Scientist: A glutamate beside a cluster of histidines stands out in this site on archaemetzincin, a zinc metalloprotease from Hadesarchaea archaeon.

The target sequence is: MLIKIVCVGDVSLDLGEVGRGILGRLRPPLSGFVAGGRVDPPAGAYDERRGQYDGNAFLRSLLNLAGERILGVTELDLFTPGLNFIFGIAQCPGRAAVVSLNRLKPEFYGLPPDRGLLLERAVKECVHEIGHTFGLGHCGRKVCVMSFSNSVGDVDRKMSELCGECRTRLLAHA

The starting minibinder is: MVTFEDLKKLKTLKEFKKLVEENYDEAVELLEEYVEDEEDIEILLDPDYDGGAIFVADDEGENPEYYYPDEDGNLTRFLVN

Backbone model:
């Protein structure tokens, strides 16, 4: 199964490195990735009061794209109703997921840029959201990549790998 | 465990959205029958998506689940983080 990686807006992170990181954790059932280019953020997704974009609108807009599985990557700050922000959102199960790099960047927290740390965080969140597209829910094991993350600290504490139970469930759904 | 098949008993998300607007407590009772954990449920409707969305959360409004119709009219679940 191929995953198409699409930029929503401008993205400076090397998506080839992201794609290789994803495959290192999700092969099988993934067999490769393809570059899907760049799309504009969907019209009407920006919430002026928050200064953020609606993550549900981003996810729904990707369903208009061709491909077996679509991963959107954005640098824009996302929210959903009920949360102040999100790192990502995905169909569970389904074919589309979105990850926001905005609050994964060290710069967001007043630290110097760190491309290696950003890439590590991005790979974790991308693997997490793609896991949802295969029907995986959240895992109670805090070190599992499928655990729910409330903060970038949670992202840093978890591994980029599925635990054995989530790995078994992933392959059963593939 | 509540599945997407159980939520299809609402026929369409438009019908559920109408129920939420007309009788919120009844809509919550229906969701309580279908959600895996019977936590306090808060329903949010997406005004920008035709048919709306079902938001299901715990007591603190964390871990929301969203339900939207797909191209075939089946409800699909969205998860965050």

Colleague: All structures and outcomes here are predictions, with no measured affinities behind them. Each trial is compared with the template, the best design so far.

Scientist: What do F78I and L79Y do in the binder's third strand?

Colleague: The starting design has no reliable placement on the target, so neither original residue has known contacts. The variant is less likely to bind, by the model. It also lacks a placement, leaving no contacts to explain why.

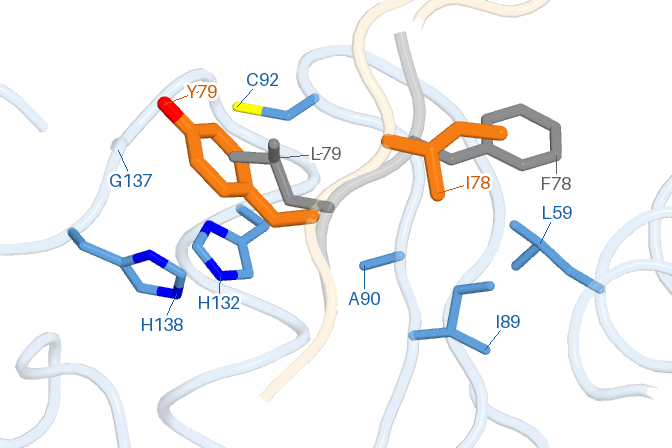
Binder substitutions F78I and L79Y, with old side chains gray, new ones orange, and target residues including L59, I89 and H132 blue. These views use one predicted model apiece and draw its polar contacts as dashes; the discussion ignores those that don't recur across predictions.

Scientist: And Y49F with N81S, in a loop and at the C-terminus?

Colleague: Again, the original contacts are unknown. Predicted affinity is lower. Docking stays uncertain, so the cause is unclear.

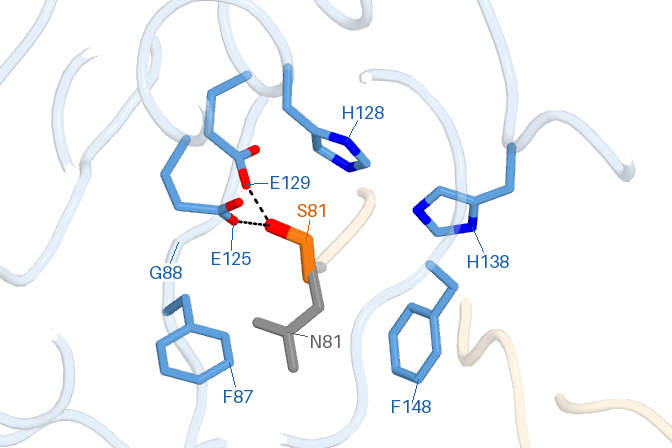
Binder N81S with target F87, G88, H128 and E129.

Scientist: What about I43K in the third helix, together with L79E?

Colleague: Neither I43 nor L79 has an established partner. The pair is predicted to be advantageous and becomes the template, now with a defined binding position. K43 forms a salt bridge with target D47 and rests on target P81. E79 pairs its backbone with target A90 and lies against target C92 and H132. Charge pairing may help orient the binder, though neither substitution can take sole credit.

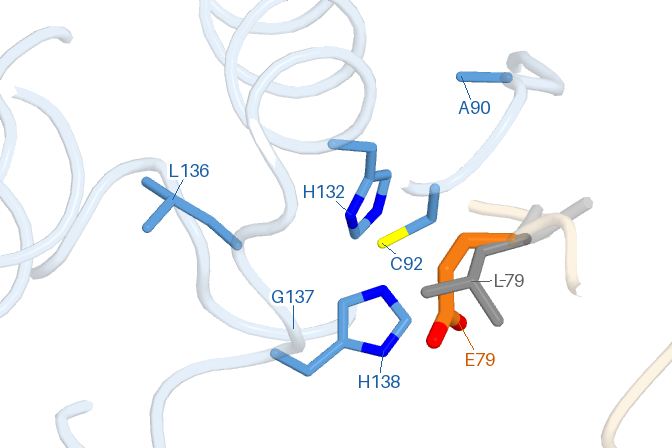
Binder L79E with target A90, C92, H132 and H138.

Scientist: Binder R77 makes a backbone hydrogen bond with target C92. How does R77E fare?

Colleague: It is predicted to bind more weakly. The backbone bond survives, but binder D37 loses its salt bridge to target R50. Reversing the charge may shift the docking, though the local contacts offer no explanation.

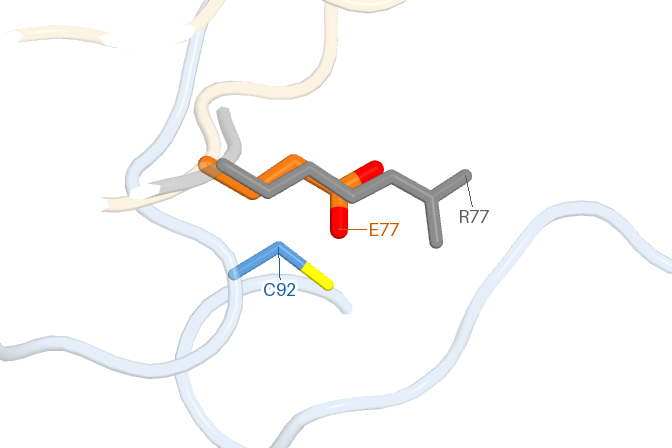
Binder R77E with target C92.

Scientist: What happens with D40N and F78Y?

Colleague: D40, in the binder's third helix, forms a salt bridge with target R50, touches target P81 and hydrogen-bonds to the backbone of target G82. F78 sits against target L59, I89 and Q91. This variant is far less likely to bind, by the model, and its placement becomes uncertain. Removing a paired charge or adding a hydroxyl near hydrophobic residues could each be responsible.

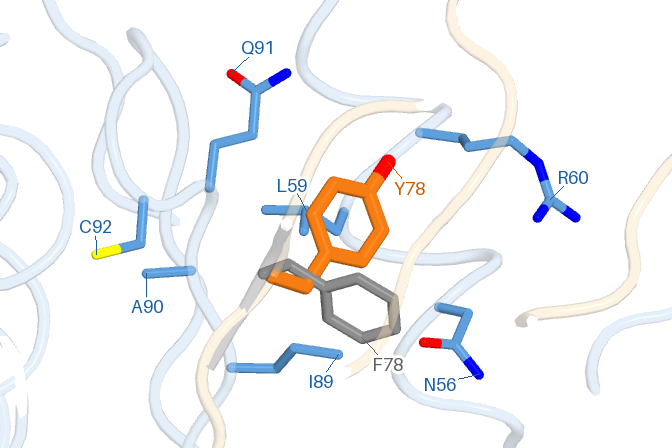
Binder F78Y with target L59, I89 and Q91.

Scientist: Suppose F78V comes with N81F?

Colleague: F78 covers that same patch. Binder N81 contacts target I86 and F148, and hydrogen-bonds to the backbone at target F87 and G88 and, through its own backbone, to target H128 and H138. The combination is predicted to be damaging. V78 keeps target L59 and I89 but misses Q91. F81 retains backbone pairing and adds packing, yet loses the histidine hydrogen bonds. Binder V35, D37 and Y49 also lose contacts, suggesting that the fit shifts more widely.

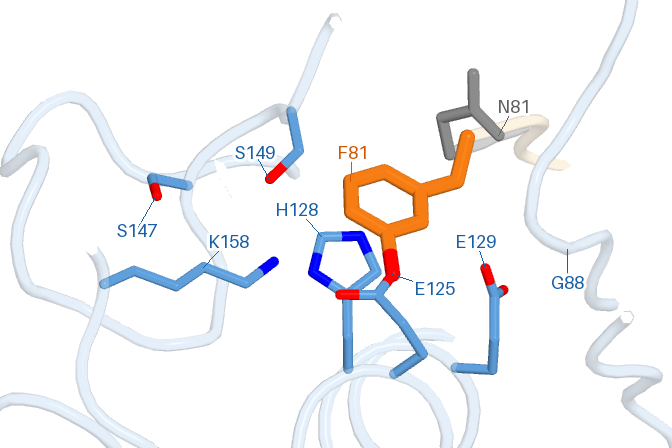
Binder N81F with target G88, E125, H128 and S149.

Scientist: And R77I with N81D?

Colleague: R77 pairs with the backbone of target C92, while N81 sits among the target's histidines. Together, the substitutions lower predicted affinity. I77 keeps the backbone bond. D81 hydrogen-bonds to target H128, H132 and H138, but brings a negative charge close to target E129, the glutamate you noticed. Repulsion may outweigh those bonds, although I77 could contribute too.

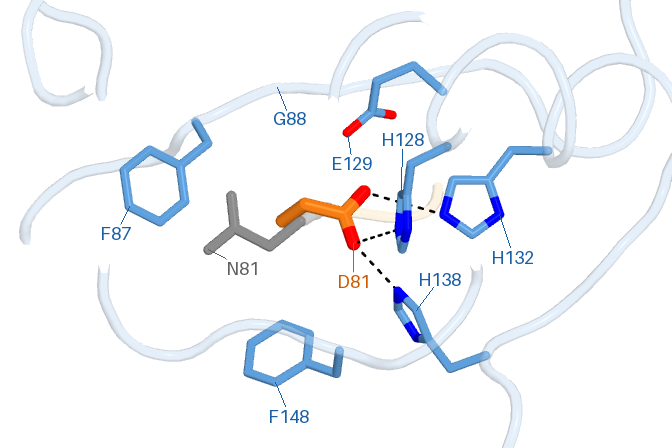
Binder N81D with target H128, E129, H132 and H138.

Scientist: What does F78N do alone, replacing the ring against target L59, I89 and Q91?

Colleague: The model makes it less likely to bind. Of those partners, N78 keeps only I89. Binder N81 gains a hydrogen bond to the backbone of target S149, while binder D37 loses target R50. A small polar amide probably covers this largely hydrophobic patch poorly.

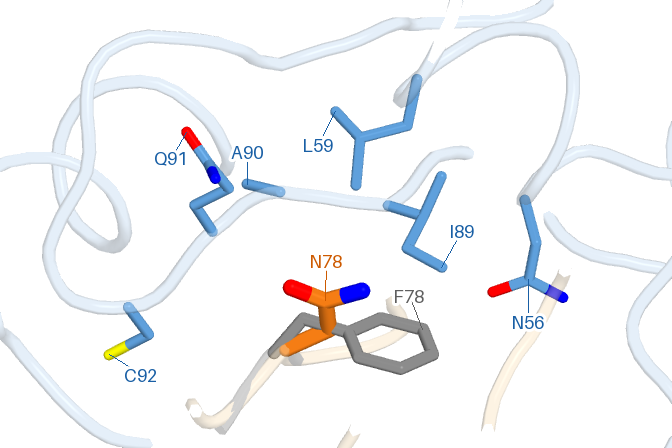
Binder F78N with target L59, I89 and Q91.

Scientist: E39, in the binder's third helix, lies against target R49 and forms a salt bridge with it. What about E39Y?

Colleague: It is predicted to be tolerated, with no clear gain, so the template stays. Y39 still lies against R49 and hydrogen-bonds to target D47, perhaps offsetting the missing charge pair. Elsewhere, binder D37 loses its bridge to target R50, and binder Y66 its hydrogen bond to target P81.

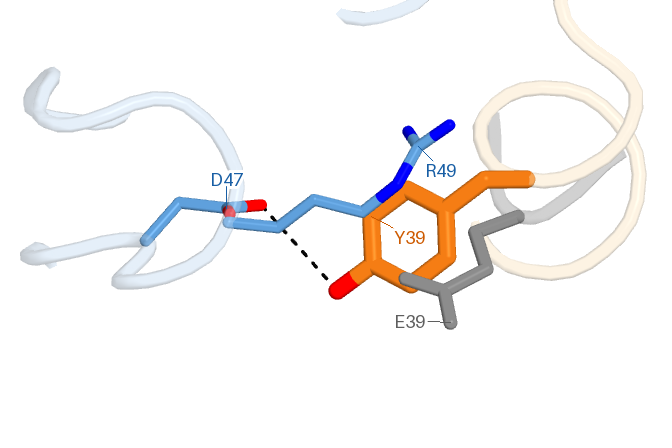
Binder E39Y with target D47 and R49.

Scientist: How about Y68K with F78L?

Colleague: Y68, in the binder's second strand, has no consistent partner, and F78 occupies the patch around target L59. This design is predicted to bind more tightly and becomes the template. K68 just grazes target N56, L78 contacts target L59 and Q91, and binder N81 gains hydrogen bonds with the backbone of target S149. Leucine may preserve hydrophobic contact while letting the strand settle, but its effect cannot be separated from the lysine's.

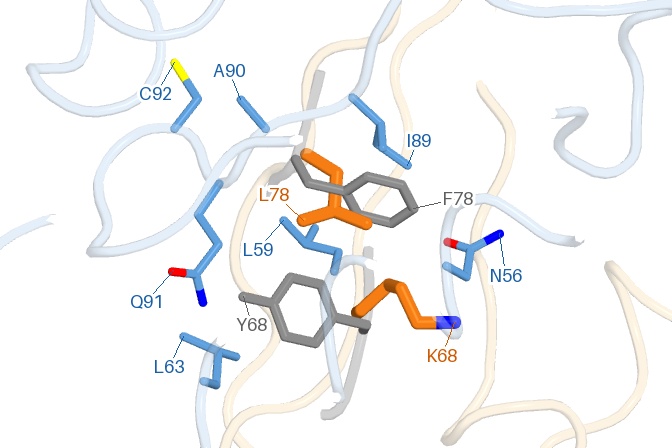
Binder F78L and Y68K with target N56, L59, I89 and Q91.

Scientist: What comes of Y49L and Y66W?

Colleague: Binder Y49 hydrogen-bonds to target D54 and rests on target P81. Y66, in the second strand, touches target T80 and hydrogen-bonds to the backbone of target P81. Predicted affinity is much lower. L49 has no lasting contact, whereas W66 keeps the old partners and adds target L83. Binder E39, K43 and L78 also lose interactions. Leucine lacks tyrosine's reach and hydroxyl, a plausible cause, but tryptophan's bulk could also displace the binder.

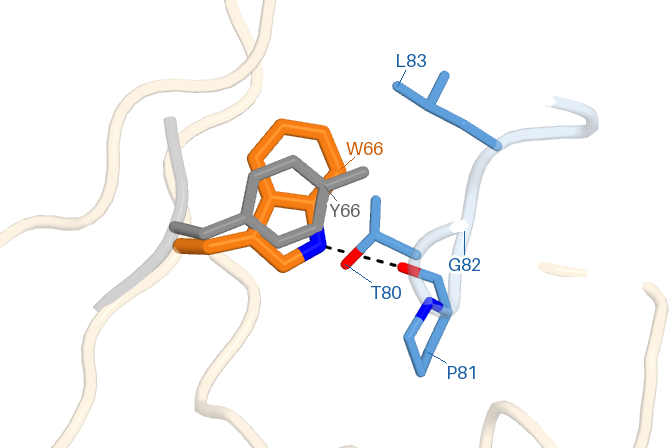
Binder Y66W with target T80, P81 and L83.

Scientist: And A27L alongside E39Y?

Colleague: A27, in the binder's second helix, makes no regular contact, and E39 pairs with target R49. Predicted affinity is essentially unchanged, and the template stays. L27 finds no partner either, while Y39 lies against R49, which may be enough to replace the salt bridge.

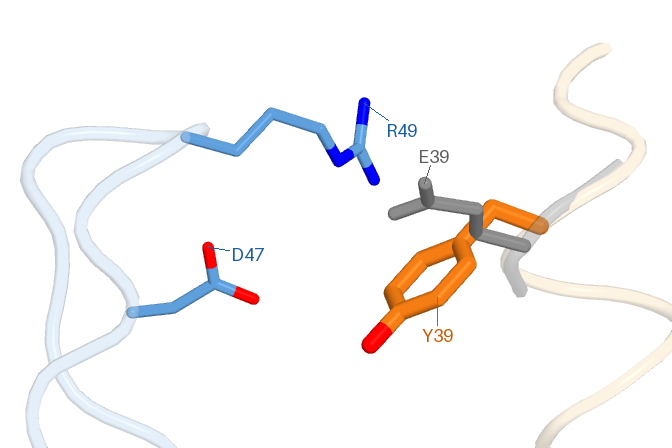
Binder E39Y with target D47 and R49.

Scientist: A53, in a binder loop, has no steady contact with the target. What does A53V do?

Colleague: It is predicted to bind far more tightly and becomes the template. V53 only brushes target N56. Meanwhile, binder L78 loses target L59 and Q91, and binder N81 loses its backbone pairing with target S149. These contacts do not explain such a large gain. Valine's branched side chain might steady the binder's own loop.

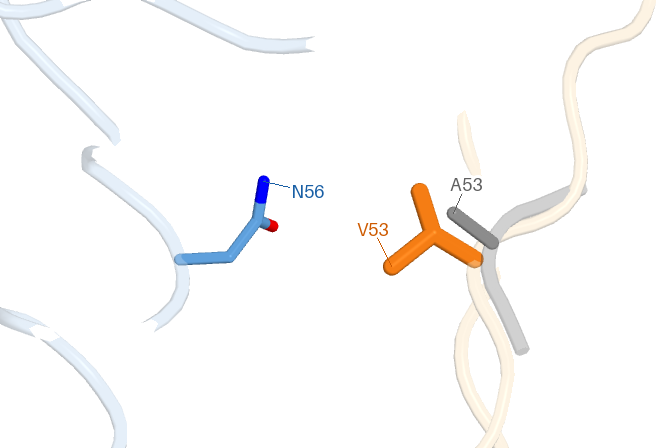
Binder A53V with target N56.

Scientist: What if E39Y is paired with E42K, in the same helix?

Colleague: E39 bridges to target R49 but also sits near the like charge of target D47. E42 has no regular partner. The pair is predicted to be tolerated, without displacing the template. Y39 rests on R49, and K42 finds nothing to hold. Losing an attraction and a repulsion together may roughly balance.

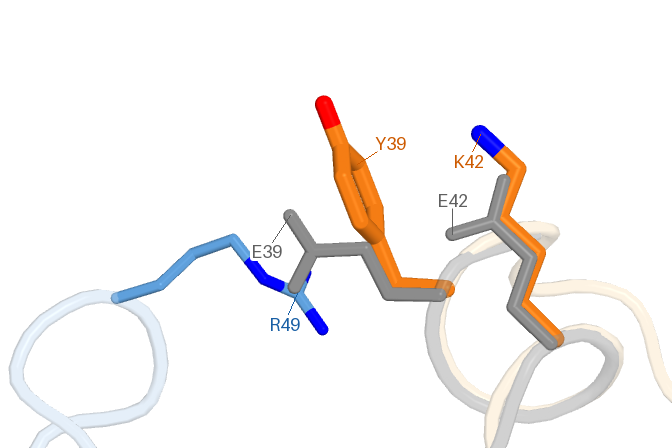
Binder E39Y and E42K with target R49.

Scientist: How do R77P and E79Y affect the third strand?

Colleague: R77 touches target C92 and pairs with its backbone. E79 pairs with target A90 and touches target C92 and H132. The variant is predicted to bind more weakly. Both backbone pairings persist, and Y79 additionally reaches target G137 and H138, but P77 no longer packs against C92. Proline may strain the strand, or glutamate may suit the histidine-rich surroundings better than tyrosine.

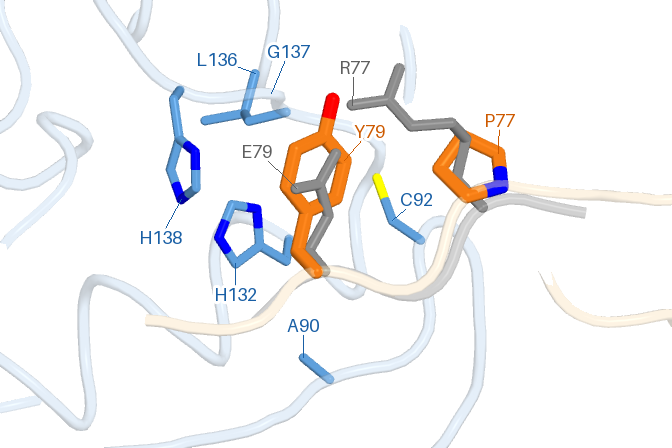
Binder R77P and E79Y with target A90, C92, H132 and H138.

Scientist: And V53H, where valine makes glancing contact with target N56?

Colleague: That is predicted to be severely damaging. H53 has no stable partner, and nearby binder D50 loses its packing against N56, though binder P64 gains target L83. Since valine outperforms both alanine and histidine, this position may need a compact hydrophobic group to shape the loop.

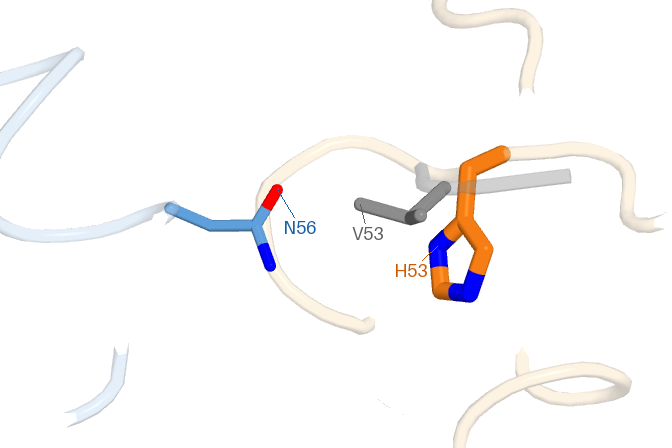
Binder V53H with target N56.

Scientist: What about the loop substitutions D37Q and D50V?

Colleague: Binder D37 forms salt bridges with target R49 and R50. Binder D50 bridges to target R60 and touches target N56. By the model, this design is much less likely to bind. Q37 hardly reaches R49. V50 contacts N56 and R60, with a backbone hydrogen bond to the latter, but cannot pair charges. Binder E39 and L78 also shift their packing. The lost salt bridges are the likely cause, though their shares are unknown.

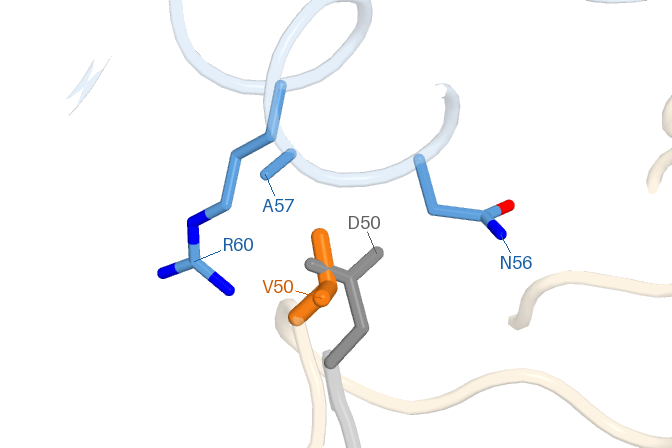
Binder D50V with target N56, A57 and R60.

Scientist: And D40N alone, at the aspartate that engages target R50, P81 and G82?

Colleague: Predicted affinity is far lower. N40 still touches P81, but the R50 salt bridge and G82 hydrogen bond disappear, and a new contact between binder P64 and target L83 does not compensate. Asparagine is nearly the same size, so charge appears decisive. This substitution could account for much of the earlier decline with F78Y.

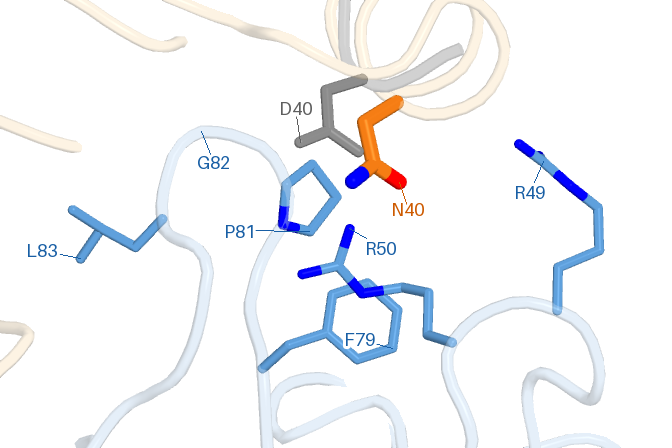
Binder D40N with target R50, P81 and G82.

Scientist: Which design is best overall?

Colleague: The template carrying I43K, A53V, Y68K, F78L and L79E. It has a confidently modelled interface and is far more likely to bind than the start, by the model.

Its sequence is: MVTFEDLKKLKTLKEFKKLVEENYDEAVELLEEYVEDEEDIEKLLDPDYDGGVIFVADDEGENPEYYKPDEDGNLTRLEVN

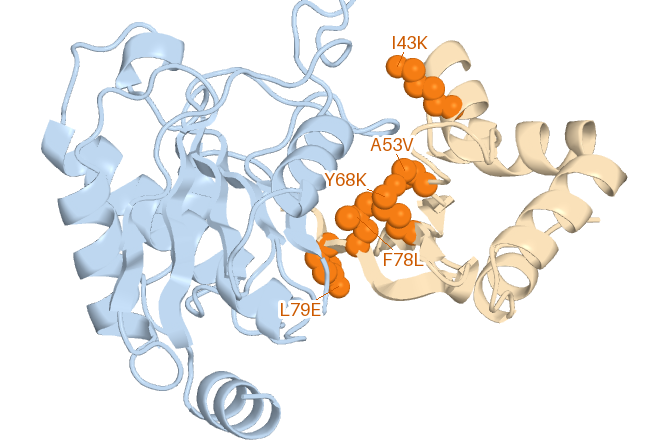
The final complex, with the target pale blue, the binder pale orange, and side chains that differ from the start as orange spheres.

Scientist: So what does this target want from a binder?

Colleague: The predictions favor a strand that pairs its backbone with target G88, A90 and C92. Along it, they favor binder R77, hydrophobic residues at 78 and 80 against target I89, E79 beside target H132, and a neutral, polar N81 near the histidines.

They also favor complementary charges: binder D37 and D40 facing target R49 and R50, binder D50 facing target R60, and binder K43 facing target D47. Binder Y49 and Y66 supply packing and hydrogen bonds around target P81, and position 53 prefers a compact valine. Position 39 accepts glutamate or tyrosine.

The clearest substitutions to avoid, each tested alone, are D40N, V53H, F78N and R77E. Paired substitutions also caution against removing the acids at binder 37 and 50, replacing the tyrosines at 49 and 66, or putting a large ring or an acidic side chain at 81, beside target E129.